# Fitting a nanobody to a MarR family regulator

How does a binder grip a surface where small nonpolar side chains lie among acids and bases? It must cover the greasy spots while accommodating the charges beside them. That is the problem posed by this site on a MarR family transcriptional regulator from Natronoarchaeaceae.

Target sequence: MQDDRIALGLDLLRSLEHDELSVADAVDRLETVSTHPAVTREILDTAEKRGIIERKDGIIRPKHSEFVSYESQVVQKDGEFECQRCGAGLSTGHFIKYDAGELGPFGSSCIRKVTGRD

Starting nanobody: EVQLVESGGGVVQPGGSLRLSCAASGSIFNILLFAWYRQAPGKQRELVALIFSRGRTKSADSVKGRFTISRVNAKDTVYLQMNSLRPEDTALYYCYMFDSSGYELVDYWGQGTLVTVSS

In silico complex, binder last:
Amino acid sequence: MQDDRIALGLDLLRSLEHDELSVADAVDRLETVSTHPAVTREILDTAEKRGIIERKDGIIRPKHSEFVSYESQVVQKDGEFECQRCGAGLSTGHFIKYDAGELGPFGSSCIRKVTGRD
Amino acid sequence: EVQLVESGGGVVQPGGSLRLSCAASGSIFNILLFAWYRQAPGKQRELVALIFSRGRTKSADSVKGRFTISRVNAKDTVYLQMNSLRPEDTALYYCYMFDSSGYELVDYWGQGTLVTVSS
């Protein structure tokens, strides 16, 4: 459902470790949650209204510090996957467990890029 | 101001092929994705295919395997290759661009190009 995608997007934004990022970079991460531009816009607008992010002059500043615990929130699964961010083939997918749902699969480098850990 | 101009529509027999083009022009912009939508008479506009700025693509199930979206590198042109066309593909096809103009998310729509698939 559309509400599930919005809640998942908000959880992603609450978990960002970036000091700041461009709107384009934020959209890059949110495209792993939904491919619909209207949903991406709603996530950002809702996050801003709720104080999860600040948005000024094309820069987004995360305001929450609910960082992903890789030991307890990241599940690795063997199989044949396509990275949700970059489309690359994977034999091991990484999935982030948020309250609103699971996000993934990712390759090991893309999961760090999505969360802002590197 | 940004303008999207579609071309390549026309009348084609079932099983035929068409290639749609869309050229973006205008002010400075930061393109996040391109997409093709379509609207058949009496129906709601629906997504056909999209291509992200990094080149990943997605297509609607109804056209998967038959339609391919592509983009010419740094140019602001997107294509839709349409193969194995069916009468139900008849629609007005719209180019869509999702853009970040610095501080706002903006979407742009073309005027549409008509595709008619009929014997």
């Amino acid at each position: 459902m559309q509400d599930d995608r919005i809640a998942l997007g908000l959880d992603l934004l609450r978990s960002l470790e970036h000091d700041e990022l461009s709107v384009a970079d934020a959209v890059d991460r949110l495209e792993t949650v939904s491919t619909h531009p209207a949903v991406t816009r709603e996530i950002l607008d809702t996050a801003e209204k709720r104080g999860i992010i600040e948005r000024k002059d094309g820069i987004i500043r995360p305001k929450h510090s609910e960082f992903v615990s890789y030991e307890s929130q990241v599940v690795q699964k063997d199989g044949e996957f396509e990275c949700q961010r970059c489309g690359a083939g994977l034999s091991t997918g990484h999935f982030i467990k948020y309250d609103a749902g699971e996000l993934g699969p990712f390759g090991s480098s893309c999961i760090r890029k999505v969360t802002g850990r590197d | 101001e940004v303008q999207l101009v579609e071309s390549g529509g026309g009348v084609v027999q079932p099983g035929g092929s068409l290639r749609l083009s869309c050229a973006a022009s205008g002010s400075i912009f930061n393109i996040l994705l391109f997409a093709w939508y379509r609207q058949a008479p009496g129906k709601q506009r629906e997504l056909v295919a999209l291509i992200f700025s990094r080149g990943r693509t997605k297509s609607a199930d109804s056209v998967k395997g038959r339609f391919t979206i592509s983009r010419v590198n740094a140019k602001d042109t997107v294509y839709l290759q349409m193969n194995s066309l069916r009468p139900e593909d008849t629609a007005l096809y719209y180019c869509y661009m999702f853009d970040s103009s610095g501080y706002e998310l903006v979407d742009y729509w073309g005027q549409g190009t008509l595709v008619t698939v009929s014997s």

All structures and binding outcomes here are computed, with nothing measured. Residues are numbered sequentially along each chain, without an antibody numbering scheme. Every substitution is made in the nanobody and compared with the running best.

## Round 1

What does Tyr96 to Pro do in CDR3? It gives a far poorer predicted binder. Tyrosine rests against the target's Pro37, whereas the variant has no reliable docked structure. Proline may cost both that contact and the local backbone shape.

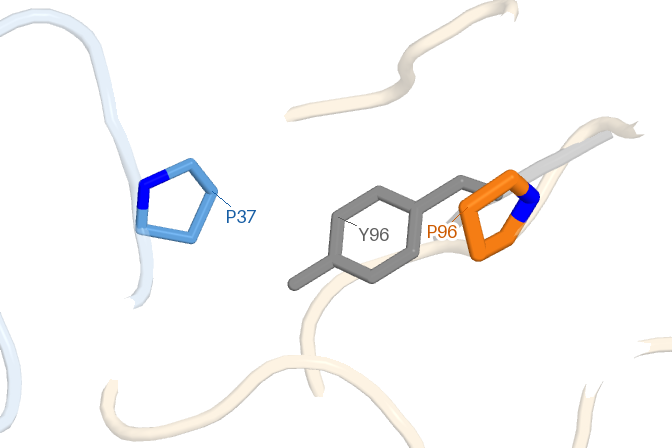
Tyr96 to Pro, overlaid on the earlier pose near Pro37, with the old side chain gray, the new one orange and target residues blue. Dashes in these pictures mark polar contacts in a single prediction; the description keeps to bonds found in a majority of the models.

## Round 2

How does Lys58 to Leu fare in CDR2? The variant is a better predicted binder and becomes the running best. Both side chains touch the target's Thr35, but leucine can presumably cover its methyl group without bringing a charge along.

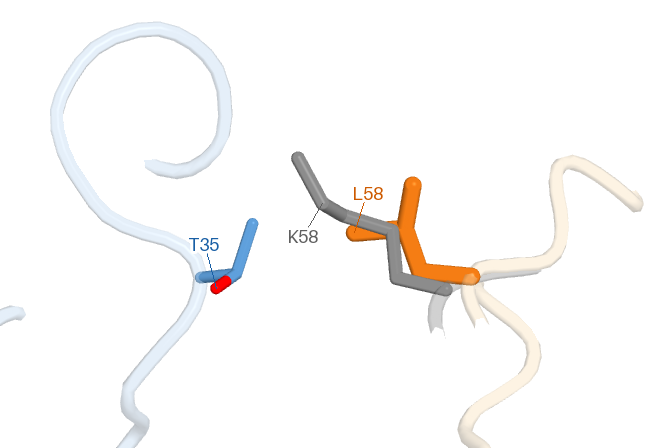
Lys58 to Leu beside the target's Thr35.

## Round 3

What follows from Arg54 to Asp in CDR2? Predicted binding is far poorer. Arginine forms salt bridges with the target's Asp25 and Asp28, despite lying near its positive Arg29 and Arg85. Aspartate yields no trustworthy pose, probably because attraction to those acids turns into repulsion.

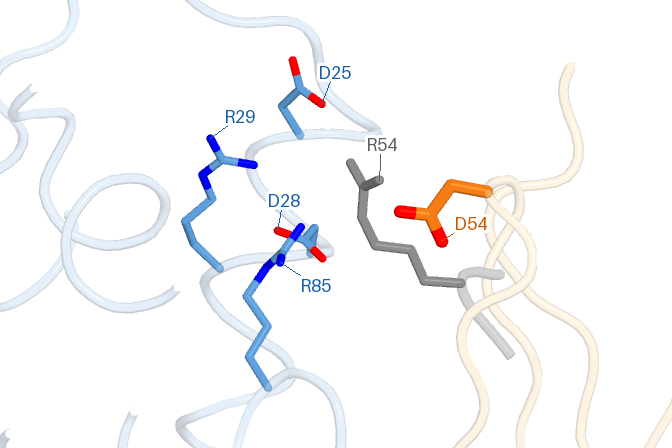
Arg54 to Asp among the target's Asp25, Asp28, Arg29 and Arg85.

## Round 4

How about Tyr96 to Trp? This is a much poorer predicted binder, with no dependable placement. Since proline also fares badly, tyrosine's particular size and shape seem to matter beside the target's Pro37.

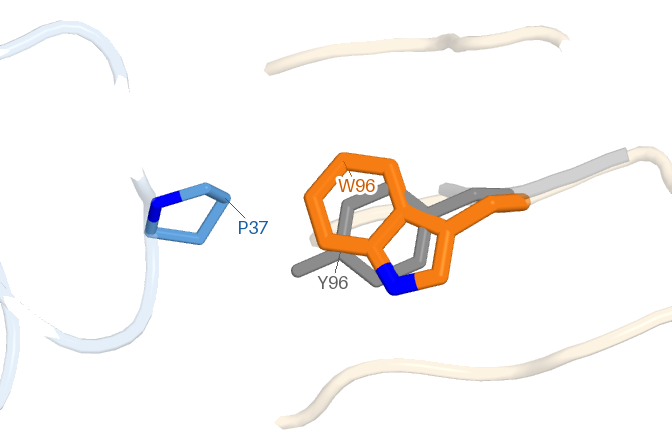
Tyr96 to Trp near the target's Pro37.

## Round 5

What comes of Ser100 to Asp in CDR3? Predicted binding is about the same, so serine stays. Aspartate presses on the target's Val23, which serine only grazes. Meanwhile, the binder's Leu32 and Tyr103 lose touch with the target's Val27 and Asp57, respectively, perhaps cancelling any gain.

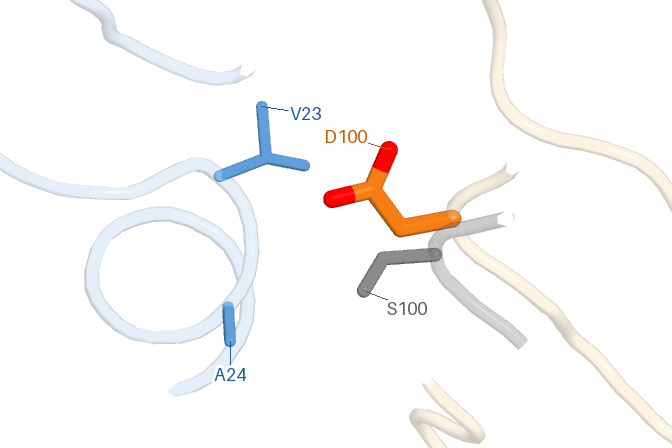
Ser100 to Asp near the target's Val23 and Ala24.

## Round 6

Where does Phe98 to Trp in CDR3 lead? It makes a poorer predicted binder. Phenylalanine meets the target's Pro37, and tryptophan adds Val27 and Thr40. However, the binder's Leu32 loses Val27, suggesting that the larger ring crowds its neighbors.

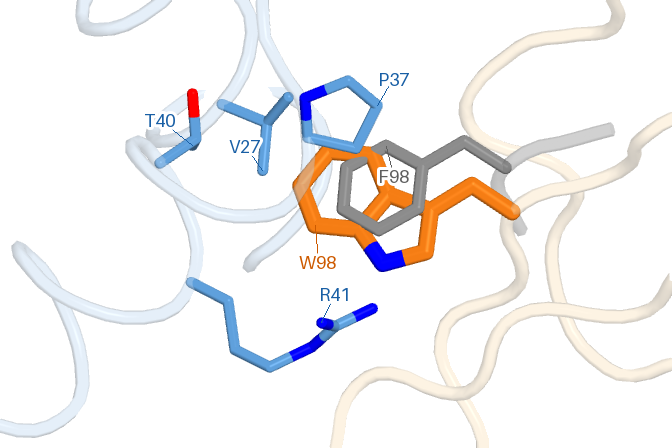
Phe98 to Trp with the target's Val27, Pro37, Thr40 and Arg41.

## Round 7

What is the effect of Phe52 to His in CDR2? The result is a poorer predicted binder. Phenylalanine lies against the target's Glu31 and Thr35, while the histidine variant cannot be placed with confidence. A polar ring may suit this spot less well.

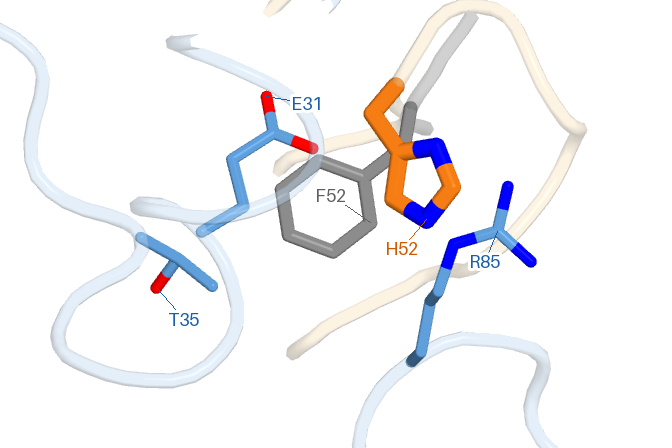
Phe52 to His near the target's Glu31, Thr35 and Arg85.

## Round 8

Does Tyr103 to Phe in CDR3 matter? It leaves an equally good predicted binder, roughly, and tyrosine is retained. Either ring leans on the target's Asp57, so the hydroxyl appears to contribute little.

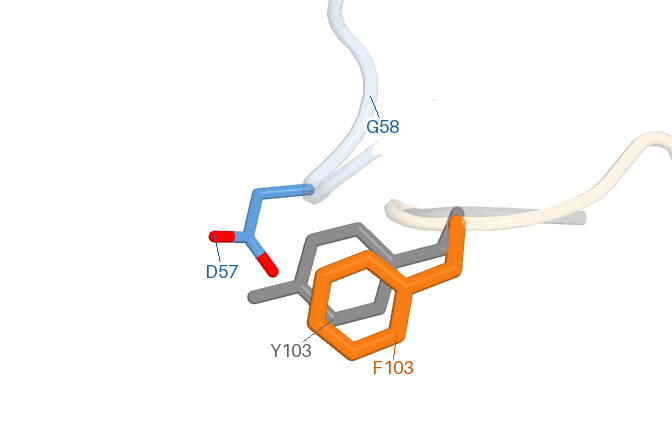
Tyr103 to Phe beside the target's Asp57 and Gly58.

## Round 9

What happens with Ser100 to Pro? A far poorer predicted binder emerges, without a credible pose. Serine scarcely reaches the target's Val23 and aspartate is tolerated, so proline's restriction of the loop backbone is the likely cause.

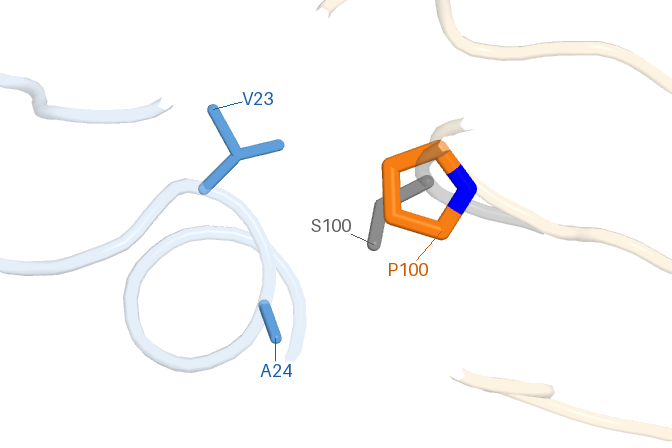
Ser100 to Pro, overlaid on the earlier pose near the target's Val23 and Ala24.

## Round 10

How does Phe52 to Leu turn out? It is a better predicted binder and takes over as the running best. Leucine keeps the contact with the target's Glu31 but gives up Thr35. Contacts alone do not explain the gain, though the histidine result suggests that being both compact and nonpolar helps.

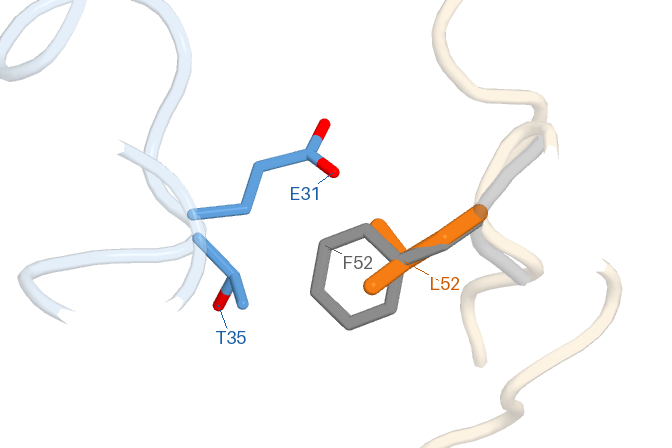
Phe52 to Leu beside the target's Glu31 and Thr35.

## Round 11

What does Phe98 to Trp do with Leu52 in place? Again, it produces a poorer predicted binder. Tryptophan spreads beyond the target's Pro37 to Val27, Thr40 and Arg41, while the binder's Leu105 loses its packing against Arg41. Once more, the added bulk seems to come at a neighbor's expense.

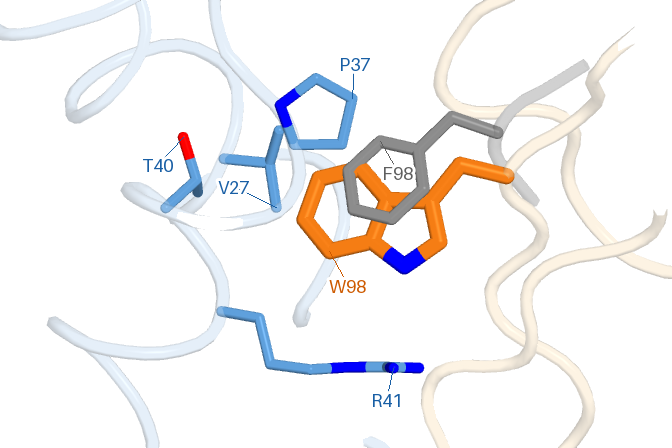
Phe98 to Trp among the target's Val27, Pro37, Thr40 and Arg41.

## Round 12

What if Leu52 to Ile accompanies Asp107 to Gly in CDR3? The pair makes a far poorer predicted binder, with no reliable pose. Glycine cannot maintain aspartate's salt bridge to the target's Arg41, and isoleucine branches differently beside its Glu31. Either or both could be responsible.

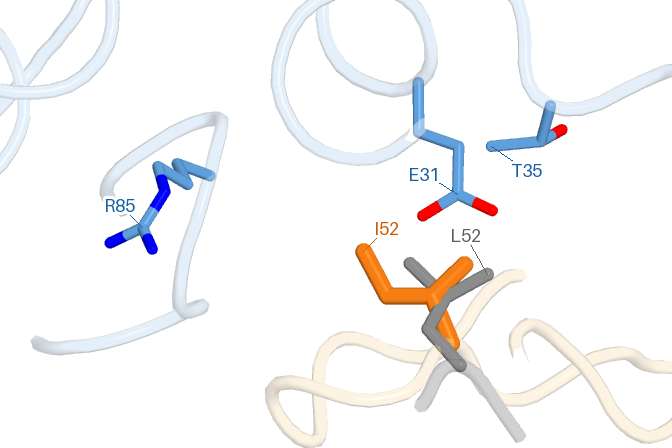
Leu52 to Ile near the target's Glu31, Thr35 and Arg85.

## Round 13

How does Arg54 to Asn compare? Its predicted binding is poorer. The salt bridge to the target's Asp28 becomes a hydrogen bond, and the pose shifts. The binder's Arg56 leaves the target's Gln84 and pairs with Asp28 instead. Together with the aspartate result, this suggests that a positive charge at position 54 anchors the loop.

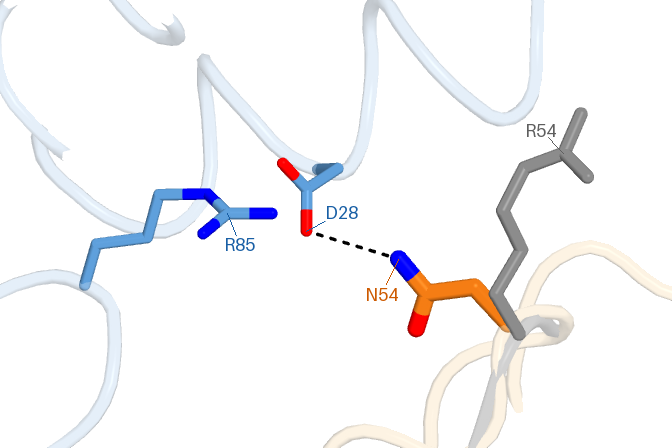
Arg54 to Asn near the target's Asp28 and Arg85, with the old binder overlaid on the new pose.

## Round 14

What about Arg56 to Gly in CDR2? The design becomes a much poorer predicted binder. Arginine lies along the target's Gln84 and hydrogen-bonds to its backbone. Glycine offers only a backbone hydrogen bond to the target's Cys86, apparently a poor exchange. Contact with the target's Thr35 also passes from the binder's Leu58 to Leu50.

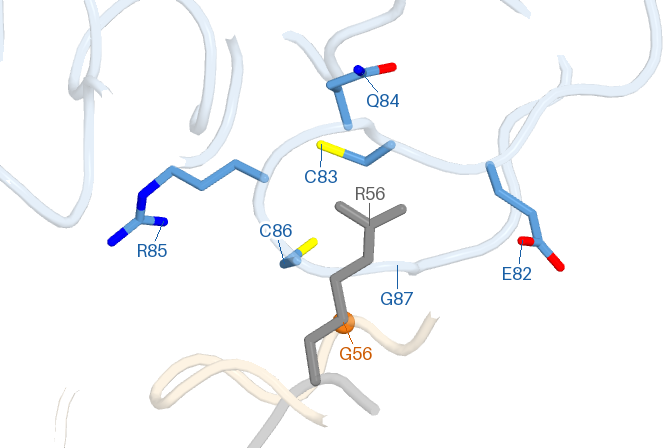
Arg56 to Gly beside the target's Glu82 through Gly87.

## Round 15

What does Tyr103 to Asp bring? A better predicted binder results, and it is the new running best. Where tyrosine simply touches the target's Asp57, aspartate hydrogen-bonds to the backbone of Asp57 and Gly58 and nestles against Arg55 and Lys56. A carboxylate suits backbone NH groups and positive surroundings, which probably outweighs the binder's Leu105 losing the target's Val23.

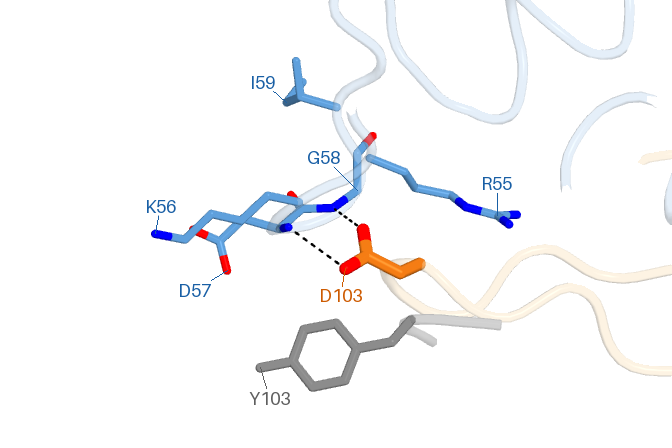
Tyr103 to Asp beside the target's Arg55 through Ile59.

## Round 16

How do Leu33 to Met in CDR1 and Val106 to Arg in CDR3 fare together? They give a better predicted binder, and both are kept. Methionine meets the target's Pro37 as leucine does, while arginine, like valine, only brushes its Arg41. These contacts do not explain the gain, and neither substitution can be credited alone.

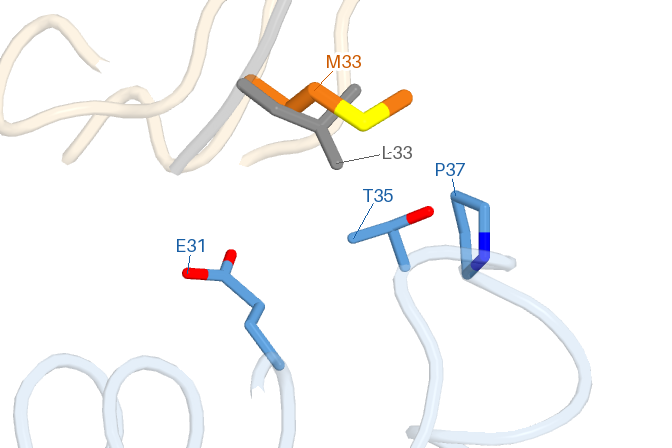
Leu33 to Met near the target's Glu31, Thr35 and Pro37.

## The overall best design

Final nanobody: EVQLVESGGGVVQPGGSLRLSCAASGSIFNILMFAWYRQAPGKQRELVALILSRGRTLSADSVKGRFTISRVNAKDTVYLQMNSLRPEDTALYYCYMFDSSGDELRDYWGQGTLVTVSS

Carrying Met33, Leu52, Leu58, Asp103 and Arg106, this is a far better predicted binder than the starting design, and its interface is modelled with confidence.

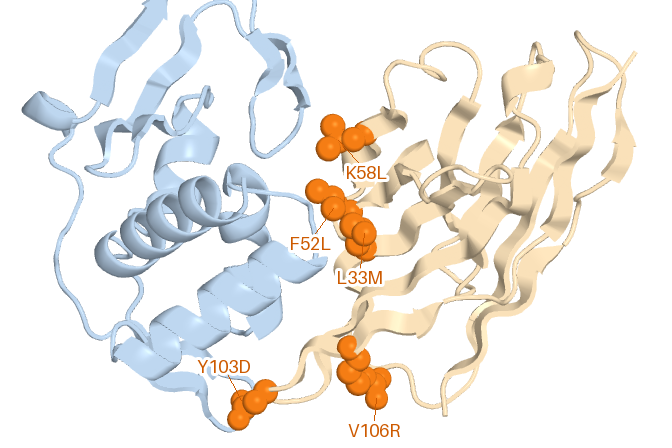
The final complex, with the target pale blue, the binder pale orange and the changed side chains as orange spheres.

## What this target wants

The predictions favor a fitted nonpolar cover for the target's Pro37, supplied by the binder's Met33, Tyr96 and Phe98. Leucines at binder positions 52 and 58 suit the target's Glu31 and Thr35, while Leu32 covers its Ala24 and Val27.

Around that packing, they favor specific polar partners: the binder's Arg54 for the target's Asp28, Arg56 for the Gln84 backbone, and Asp103 for the backbone of Asp57 and Gly58. The binder's Asp107 and Leu105 hold the target's Arg41, though neither is tested alone.

They argue against tryptophan at binder positions 96 or 98, proline at 96 or 100, histidine at 52, and giving up either CDR2 arginine.